The target is a histidine phosphatase family protein from Actinomycetota.

Target sequence: MLILLRHGQTTANAQALLQGHIDLPLDNEGVAQAMRCGVHIRSQYPNARVVSSPLQRAQQTAAAISDEVEVDERFIELNYGDWDGVALREVDQQQWAQWRQDPHFRPPNGETLVELDVRVRPALEELFAESKERDIVVVSHVSPIKCAITWALGVGPEVTWRCHLDRASICRVSHGARGPSLSGMNETAHLL

Starting binder sequence: MSRREREEDERYMRQFRRLLALQRRAYLAELERRAEKAMPGMTRKQRRRYLRQMNLLADENERQARDLERRVRRELRARRRRRLRRR

Backbone model:
Amino acid sequence: MLILLRHGQTTANAQALLQGHIDLPLDNEGVAQAMRCGVHIRSQYPNARVVSSPLQRAQQTAAAISDEVEVDERFIELNYGDWDGVALREVDQQQWAQWRQDPHFRPPNGETLVELDVRVRPALEELFAESKERDIVVVSHVSPIKCAITWALGVGPEVTWRCHLDRASICRVSHGARGPSLSGMNETAHLL
Amino acid sequence: MSRREREEDERYMRQFRRLLALQRRAYLAELERRAEKAMPGMTRKQRRRYLRQMNLLADENERQARDLERRVRRELRARRRRRLRRR
Repeated sequence: MLILLRHGQTTANAQALLQGHIDLPLDNEGVAQAMRCGVHIRSQYPNARVVSSPLQRAQQTAAAISDEVEVDERFIELNYGDWDGVALREVDQQQWAQWRQDPHFRPPNGETLVELDVRVRPALEELFAESKERDIVVVSHVSPIKCAITWALGVGPEVTWRCHLDRASICRVSHGARGPSLSGMNETAHLL
Repeated sequence: MSRREREEDERYMRQFRRLLALQRRAYLAELERRAEKAMPGMTRKQRRRYLRQMNLLADENERQARDLERRVRRELRARRRRRLRRR
């Protein structure tokens, strides 16, 4: 099974700031979320290999699951460029609307969703193939996990704007008869 | 409480404290980065006042972490009591 975990809460999430490569840690609620994830994942997938984004918030979340965490740079969040750390309400709303309609739109000095897909897809293929033999947990961010959803469904990146992922939510991709099968999306029962 | 249950709770609390320590170190590093941006152009007196304020924020973060740890311990005990009643 390939398990995709969104990191726990940070202060940027609480303040409605766009959070790309800005390297903020978990806040106290984020630590509590991470601990609940760790209990749940260790119970359901006791021998899982744990892979994390290089950003602190992802690595801290992964540390609640295992003492042996591998970092894979390909799972870093979308580079929001000049939008990074900016309150969503203060981003140019015309550009924001363009970004939400066009996966080729580039935030100024940032990364397109298509470019993110190109870097994340090879990592998903590698880990998914390996997940036949051993469960794999990937701790990452909204944009790479939505890429995994579109990859598993065999659809384009525009579906990204029709998906919602809560902080510390779980998505699951199983091995189906036709390849990857999205068997769980935005699961949050472990956080209660 | 069985020996296995005590060991599980202790492991959970060790991991929880480890995560809180990581969060505190990262928070202090972020406060320090903000201070480095702000302190050019300050007098020595202004710097002392600014650093004192940053230390107060760090102390409040530590206090909140301790309160969270106490809350988590209470929840672990409550969950155990609920399981025993259901048996």

All structures and effects on binding described here are inferred by computation, not observed in an experiment.

What does the substitution Q15S do? Gln15, in the binder's first helix, rests against target Met35 and hydrogen bonds to the backbone of target Ala63.

Prediction: The variant scores below the starting binder, which remains the working design. No reliable bound arrangement emerges. Serine is probably too short to cover the methionine as glutamine does.

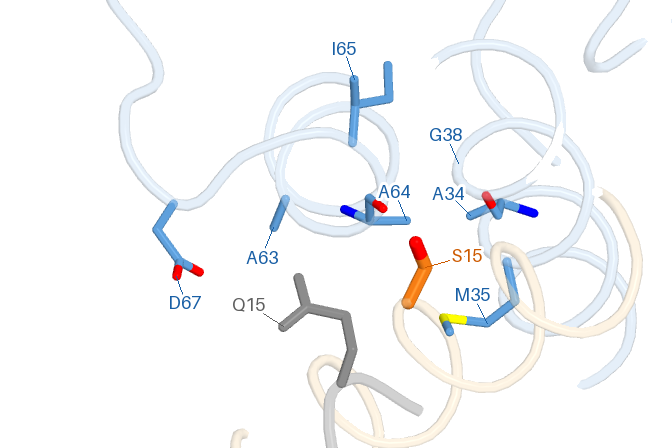
Q15S laid onto the earlier pose, with the old side chain gray, the new one orange and target residues, including Met35 and Ala63, blue. These views use one predicted model apiece and draw its polar contacts as dashes; the text follows the consensus of the predictions, so the two can differ.

Farther along that helix, binder Glu30 lies against Leu24 in a target loop. How does E30Y fare?

Prediction: Predicted affinity is much higher, and E30Y enters the working design. Tyr30 covers both Leu24 and Pro25 of the target. Binder Tyr27 also meets Pro25, while binder Ala26 loses touch with it. An aromatic ring likely suits this nonpolar patch better than a charged carboxylate.

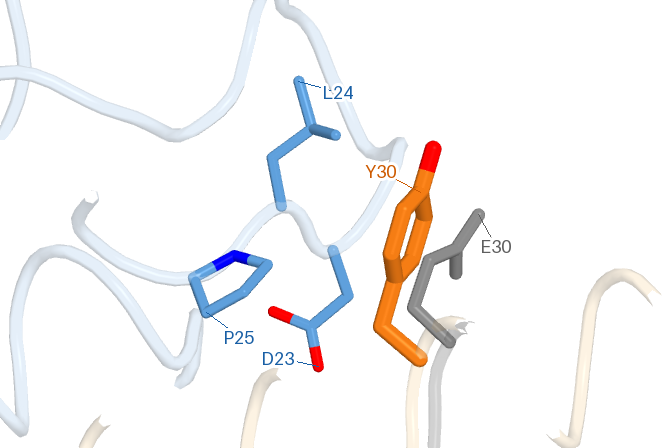
E30Y beside target Asp23, Leu24 and Pro25.

In the binder's second helix, Gln64 only grazes target Asn28. What follows from Q64S?

Prediction: This step is superior by the score and is kept. Ser64 hydrogen bonds to target Asn28, and binder Ala26 regains its contact with target Pro25. The short side chain seems to put a polar group at a better distance from the asparagine.

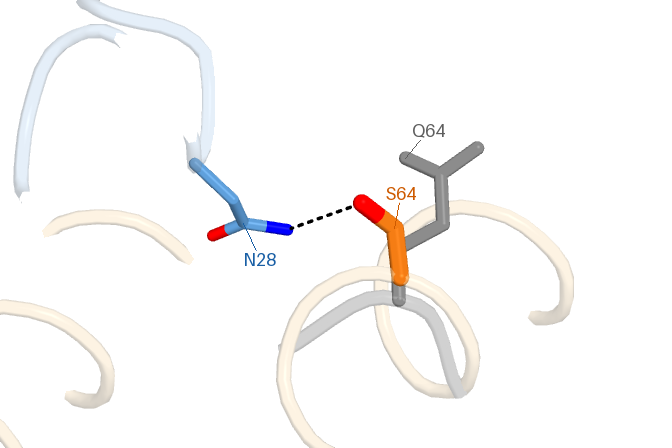
Q64S beside target Asn28.

Binder Gln15 now touches target Met35 and hydrogen bonds to the backbone of target Ala64. What happens with Q15E?

Prediction: Predicted affinity is about the same, and the working design keeps glutamine. Glu15 still lies against Met35 but lacks the hydrogen bond. Since the two side chains are nearly alike in shape, packing may matter more here than that bond.

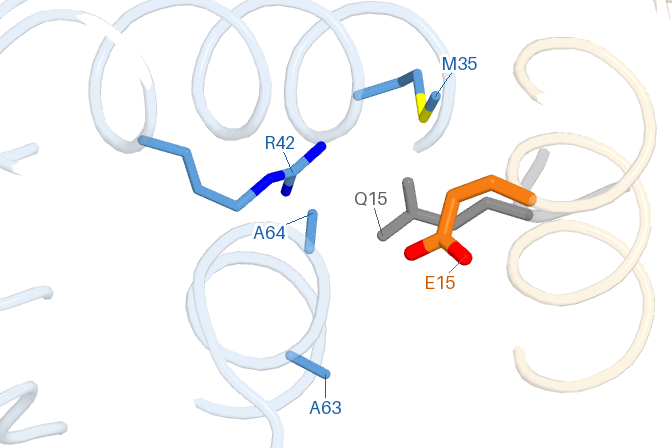
Q15E with target Met35, Arg42, Ala63 and Ala64.

Leu68, in the binder's second helix, contacts Asn28, Glu29 and Ala32 on a target helix. What is the effect of L68P?

Prediction: It scores far below the working design and is dropped. The binder can no longer be placed with confidence. Proline lacks the backbone amide hydrogen that a helix uses, so it probably distorts this segment as well as removing leucine's packing.

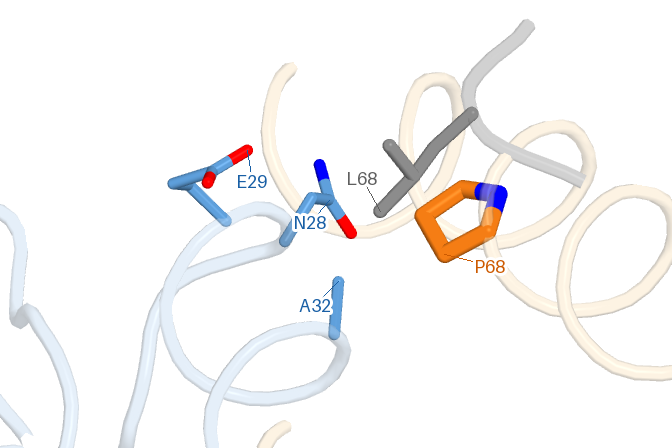
L68P with target Asn28, Glu29 and Ala32.

On the first helix, binder Leu19 sits against target Met35 and Ala64. How does L19W compare?

Prediction: Predicted affinity is much lower, so leucine stays. Trp19 touches target Met35, Ala63 and Ala64 and hydrogen bonds to the Ala63 backbone, but the binder shifts. Its Tyr12 leaves target Val39, and its Gln15 loses the bond to Ala64. The large ring appears to make its own contacts at its neighbours' expense.

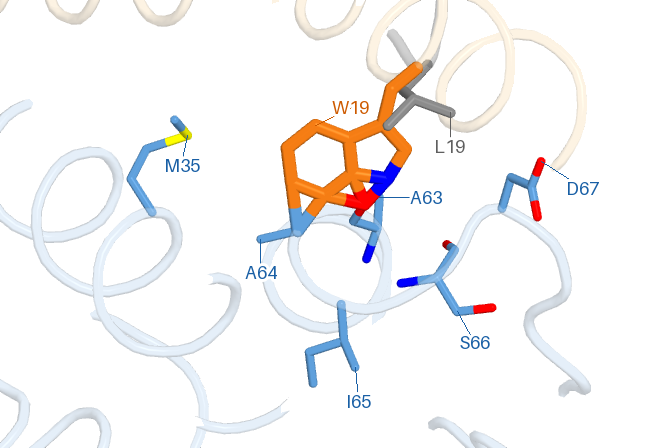
L19W, with the old binder laid onto the new pose, near target Met35, Ala63 and Ala64.

Ala65, in the binder's second helix, makes only glancing contact with target Asn28. What does A65S bring?

Prediction: The variant is inferior by the score and is set aside. Ser65 still just brushes Asn28, and binder Gln23 loses its contact with target Asp27. The contacts do not clearly explain the result, though serine's weaker preference for helices may contribute.

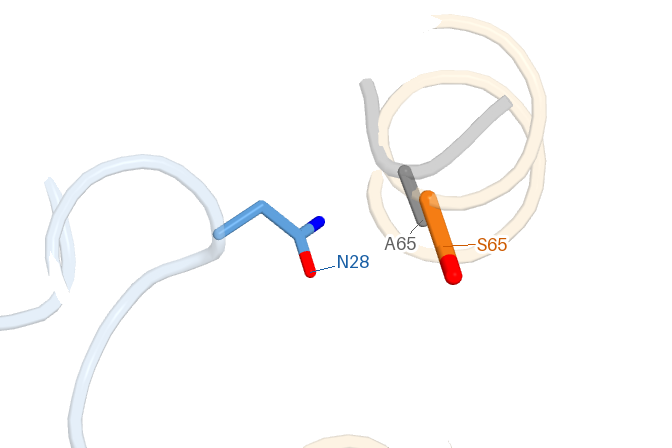
A65S beside target Asn28.

What if L19P and N61G come in one step? Binder Leu19 touches target Met35 and Ala64, while Asn61, in the binder's second helix, hydrogen bonds to target Asn28, with both backbone and side-chain atoms involved.

Prediction: The pair scores far below the working design, and neither substitution is kept. The model finds no dependable placement. Both proline and glycine can destabilize helices, and both replace contacting side chains, but this step cannot separate their effects.

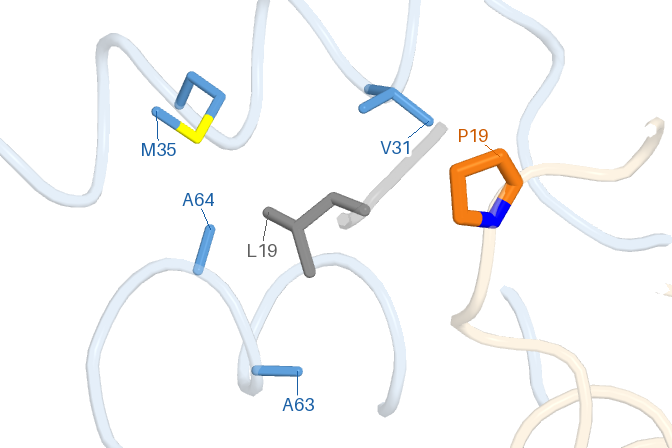
L19P from the paired variant, laid onto the earlier pose near target Val31, Met35, Ala63 and Ala64.

Binder Gln23, in the first helix, hydrogen bonds to the backbone of target Leu26 and lies against target Asp27 and Val31. Where does Q23D lead?

Prediction: Predicted affinity is far lower, and Gln23 is retained. How the variant would sit is uncertain. Aspartate is shorter, cannot donate a side-chain hydrogen bond and would bring negative charge near Asp27, any of which could be responsible.

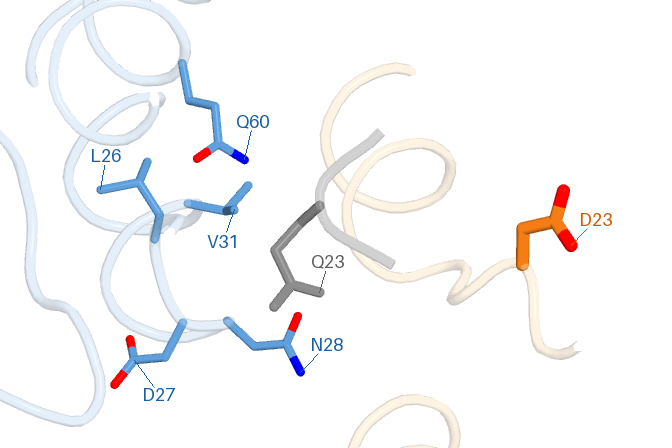
Q23D laid onto the earlier pose near target Leu26, Asp27 and Val31.

What does N61M do by itself, given the hydrogen bonds between binder Asn61 and target Asn28?

Prediction: By the score it is greatly inferior, so asparagine remains. Met61 finds no lasting contact with the target. Binder Leu19 gains target Val31 and binder Gln23 bonds to Asn28, but binder Tyr30 and Leu68 lose target Pro25 and Ala32, respectively. The polar pairing at position 61 probably anchors the binder in a way methionine cannot.

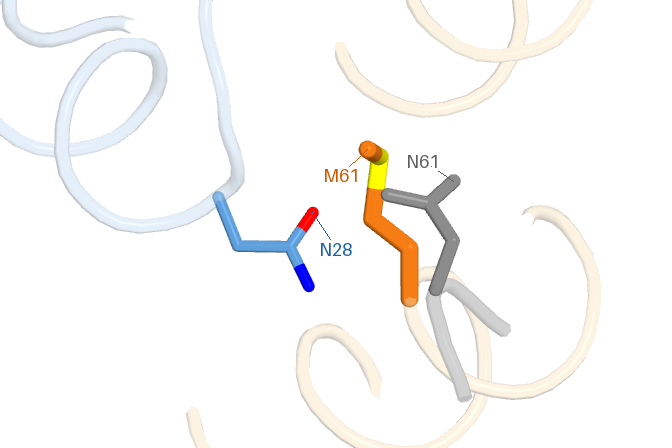
N61M beside target Asn28.

Binder Gln15 still meets target Met35 and bonds to the backbone of target Ala64. How does an aromatic ring, Q15F, fare there?

Prediction: It scores below the working design and is not adopted. Phe15 contacts Met35 and Ala64 without the hydrogen bond. Binder Arg18 bonds to the backbone of target Ala63 and binder Leu19 reaches target Val31, but binder Gln23 loses target Asp27, and binder Arg11 approaches the similarly charged target Arg42. Taken with serine and glutamate, this suggests that position 15 prefers a side chain shaped like glutamine.

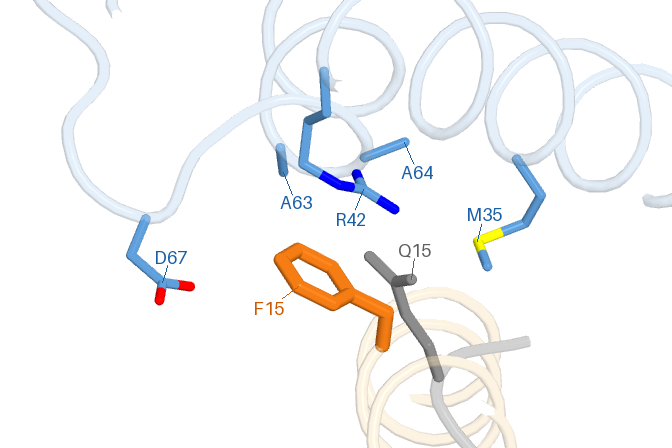
Q15F with target Met35, Arg42, Ala63, Ala64 and Asp67.

What happens with L19P alone, replacing the binder leucine that rests on target Met35 and Ala64?

Prediction: Predicted affinity is much lower, and the working design is unchanged. No trustworthy bound structure results. Proline likely disrupts the first helix in the middle of its binding face. It could account for the earlier paired result without N61G, whose own effect remains unknown.

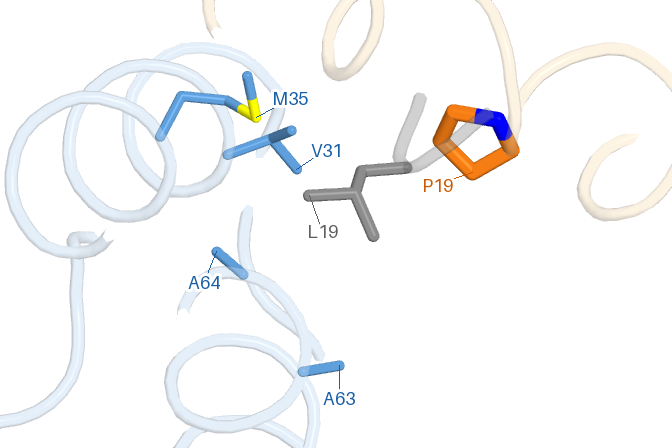
L19P laid onto the earlier pose near target Val31, Met35, Ala63 and Ala64.

One turn away, binder Phe16 presses against Val31, Ala32 and Met35 on a target helix. What comes of F16W?

Prediction: This substitution is far inferior by the score and is discarded. The variant has no well-defined position on the target. Tryptophan's double ring may be too bulky for the space between the helices.

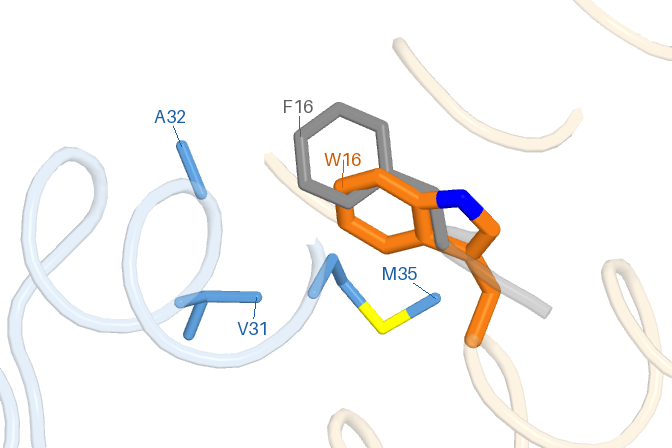
F16W with target Val31, Ala32 and Met35.

Binder Ser64 hydrogen bonds to target Asn28. How does the design respond to S64P?

Prediction: The variant scores far below the working design, which keeps serine. Its placement on the target is unresolved. Proline removes the hydroxyl and probably bends the second helix where it meets Asn28.

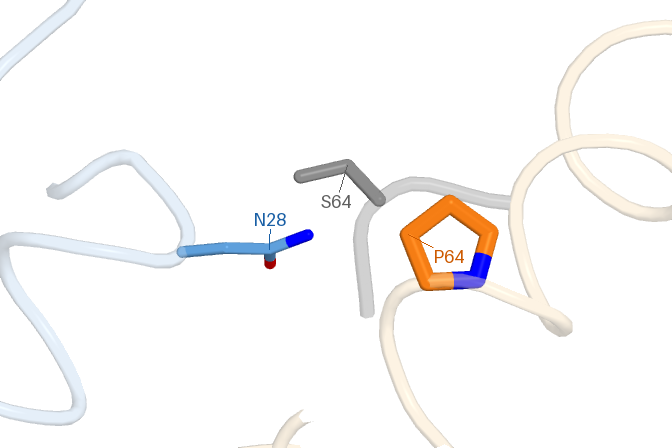
S64P beside target Asn28.

What about F16L, which replaces the binder ring lying on target Val31, Ala32 and Met35?

Prediction: Predicted affinity is higher, and F16L joins the working design. Leu16 touches only Met35, while binder Leu19 picks up Val31 and binder Ala26 reaches target Gln56. Binder Gln15 moves its hydrogen bond from the backbone of target Ala64 to that of Ala63, and binder Gln23 loses target Asp27. A smaller nonpolar side chain may let the helix settle more comfortably, consistent with the tryptophan result.

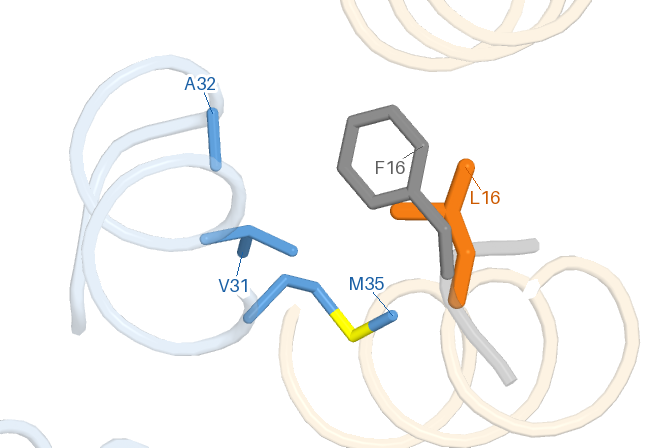
F16L with target Val31, Ala32 and Met35.

What do A26L and L68V do together? Binder Ala26 touches target Pro25 and Gln56, and binder Leu68 now touches target Asn28, Val31 and Ala32.

Prediction: The pair scores above the working design, and both are carried forward. Leu26 keeps alanine's contacts and adds target Gln60, while Val68 touches only Asn28. Binder Leu20 gains Asn28, binder Gln23 regains target Asp27, and binder Gln15 bonds to target Ala64 again instead of Ala63. Binder Leu19 loses Val31, and the salt bridge from binder Arg18 to target Asp67 disappears. Leucine may fill spare room while valine eases crowding, but neither can be credited separately.

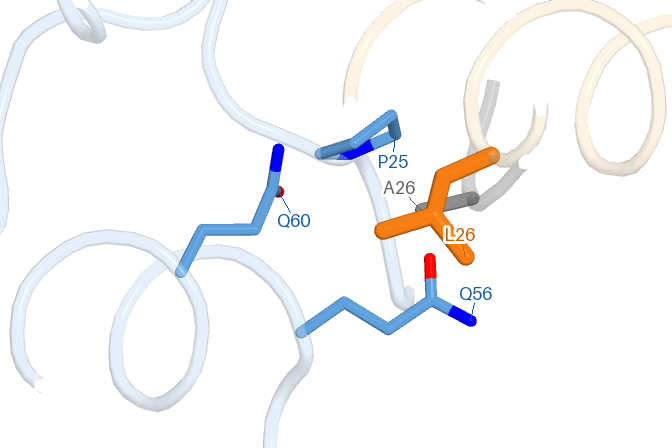
A26L with target Pro25, Gln56 and Gln60.

The best design overall carries F16L, A26L, E30Y, Q64S and L68V. It scores far above the starting binder, and its interface is predicted with confidence.

Final binder sequence: MSRREREEDERYMRQLRRLLALQRRLYLAYLERRAEKAMPGMTRKQRRRYLRQMNLLADENERSARDVERRVRRELRARRRRRLRRR

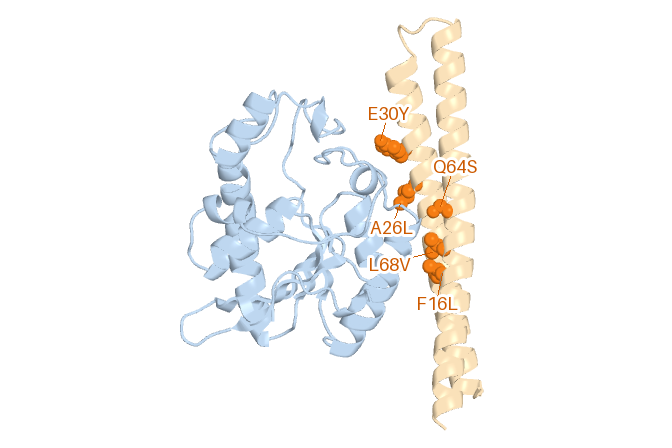
The final complex, with the target pale blue, the binder pale orange and side chains that differ from the start as orange spheres.

What, then, does this target want from a binder? The predictions favor a first helix with a largely nonpolar face: Tyr12, Leu16 and Leu19 around target Met35, and Leu20 on target Val31. They favor an aromatic ring at binder position 30 over target Leu24 and Pro25, with binder Leu26 and Tyr27 alongside. Position 15 does best with glutamine or the similarly shaped glutamate, and position 23 with a glutamine that reaches the backbone of target Leu26.

On the second helix, the predictions favor compact polar residues, Asn61 and Ser64, at target Asn28, although in the final model the serine rests against it rather than hydrogen bonding. Binder Val68 also meets Asn28, and binder Arg71 and Glu75 form salt bridges with target Glu29 and Arg36, whose value no step tests.

The predictions disfavor proline in the contacting helices, tryptophan at binder positions 16 and 19, serine or phenylalanine at 15, aspartate at 23, methionine at 61 and serine at 65. A side chain's fit with the whole interface appears to matter more than how many contacts it makes itself.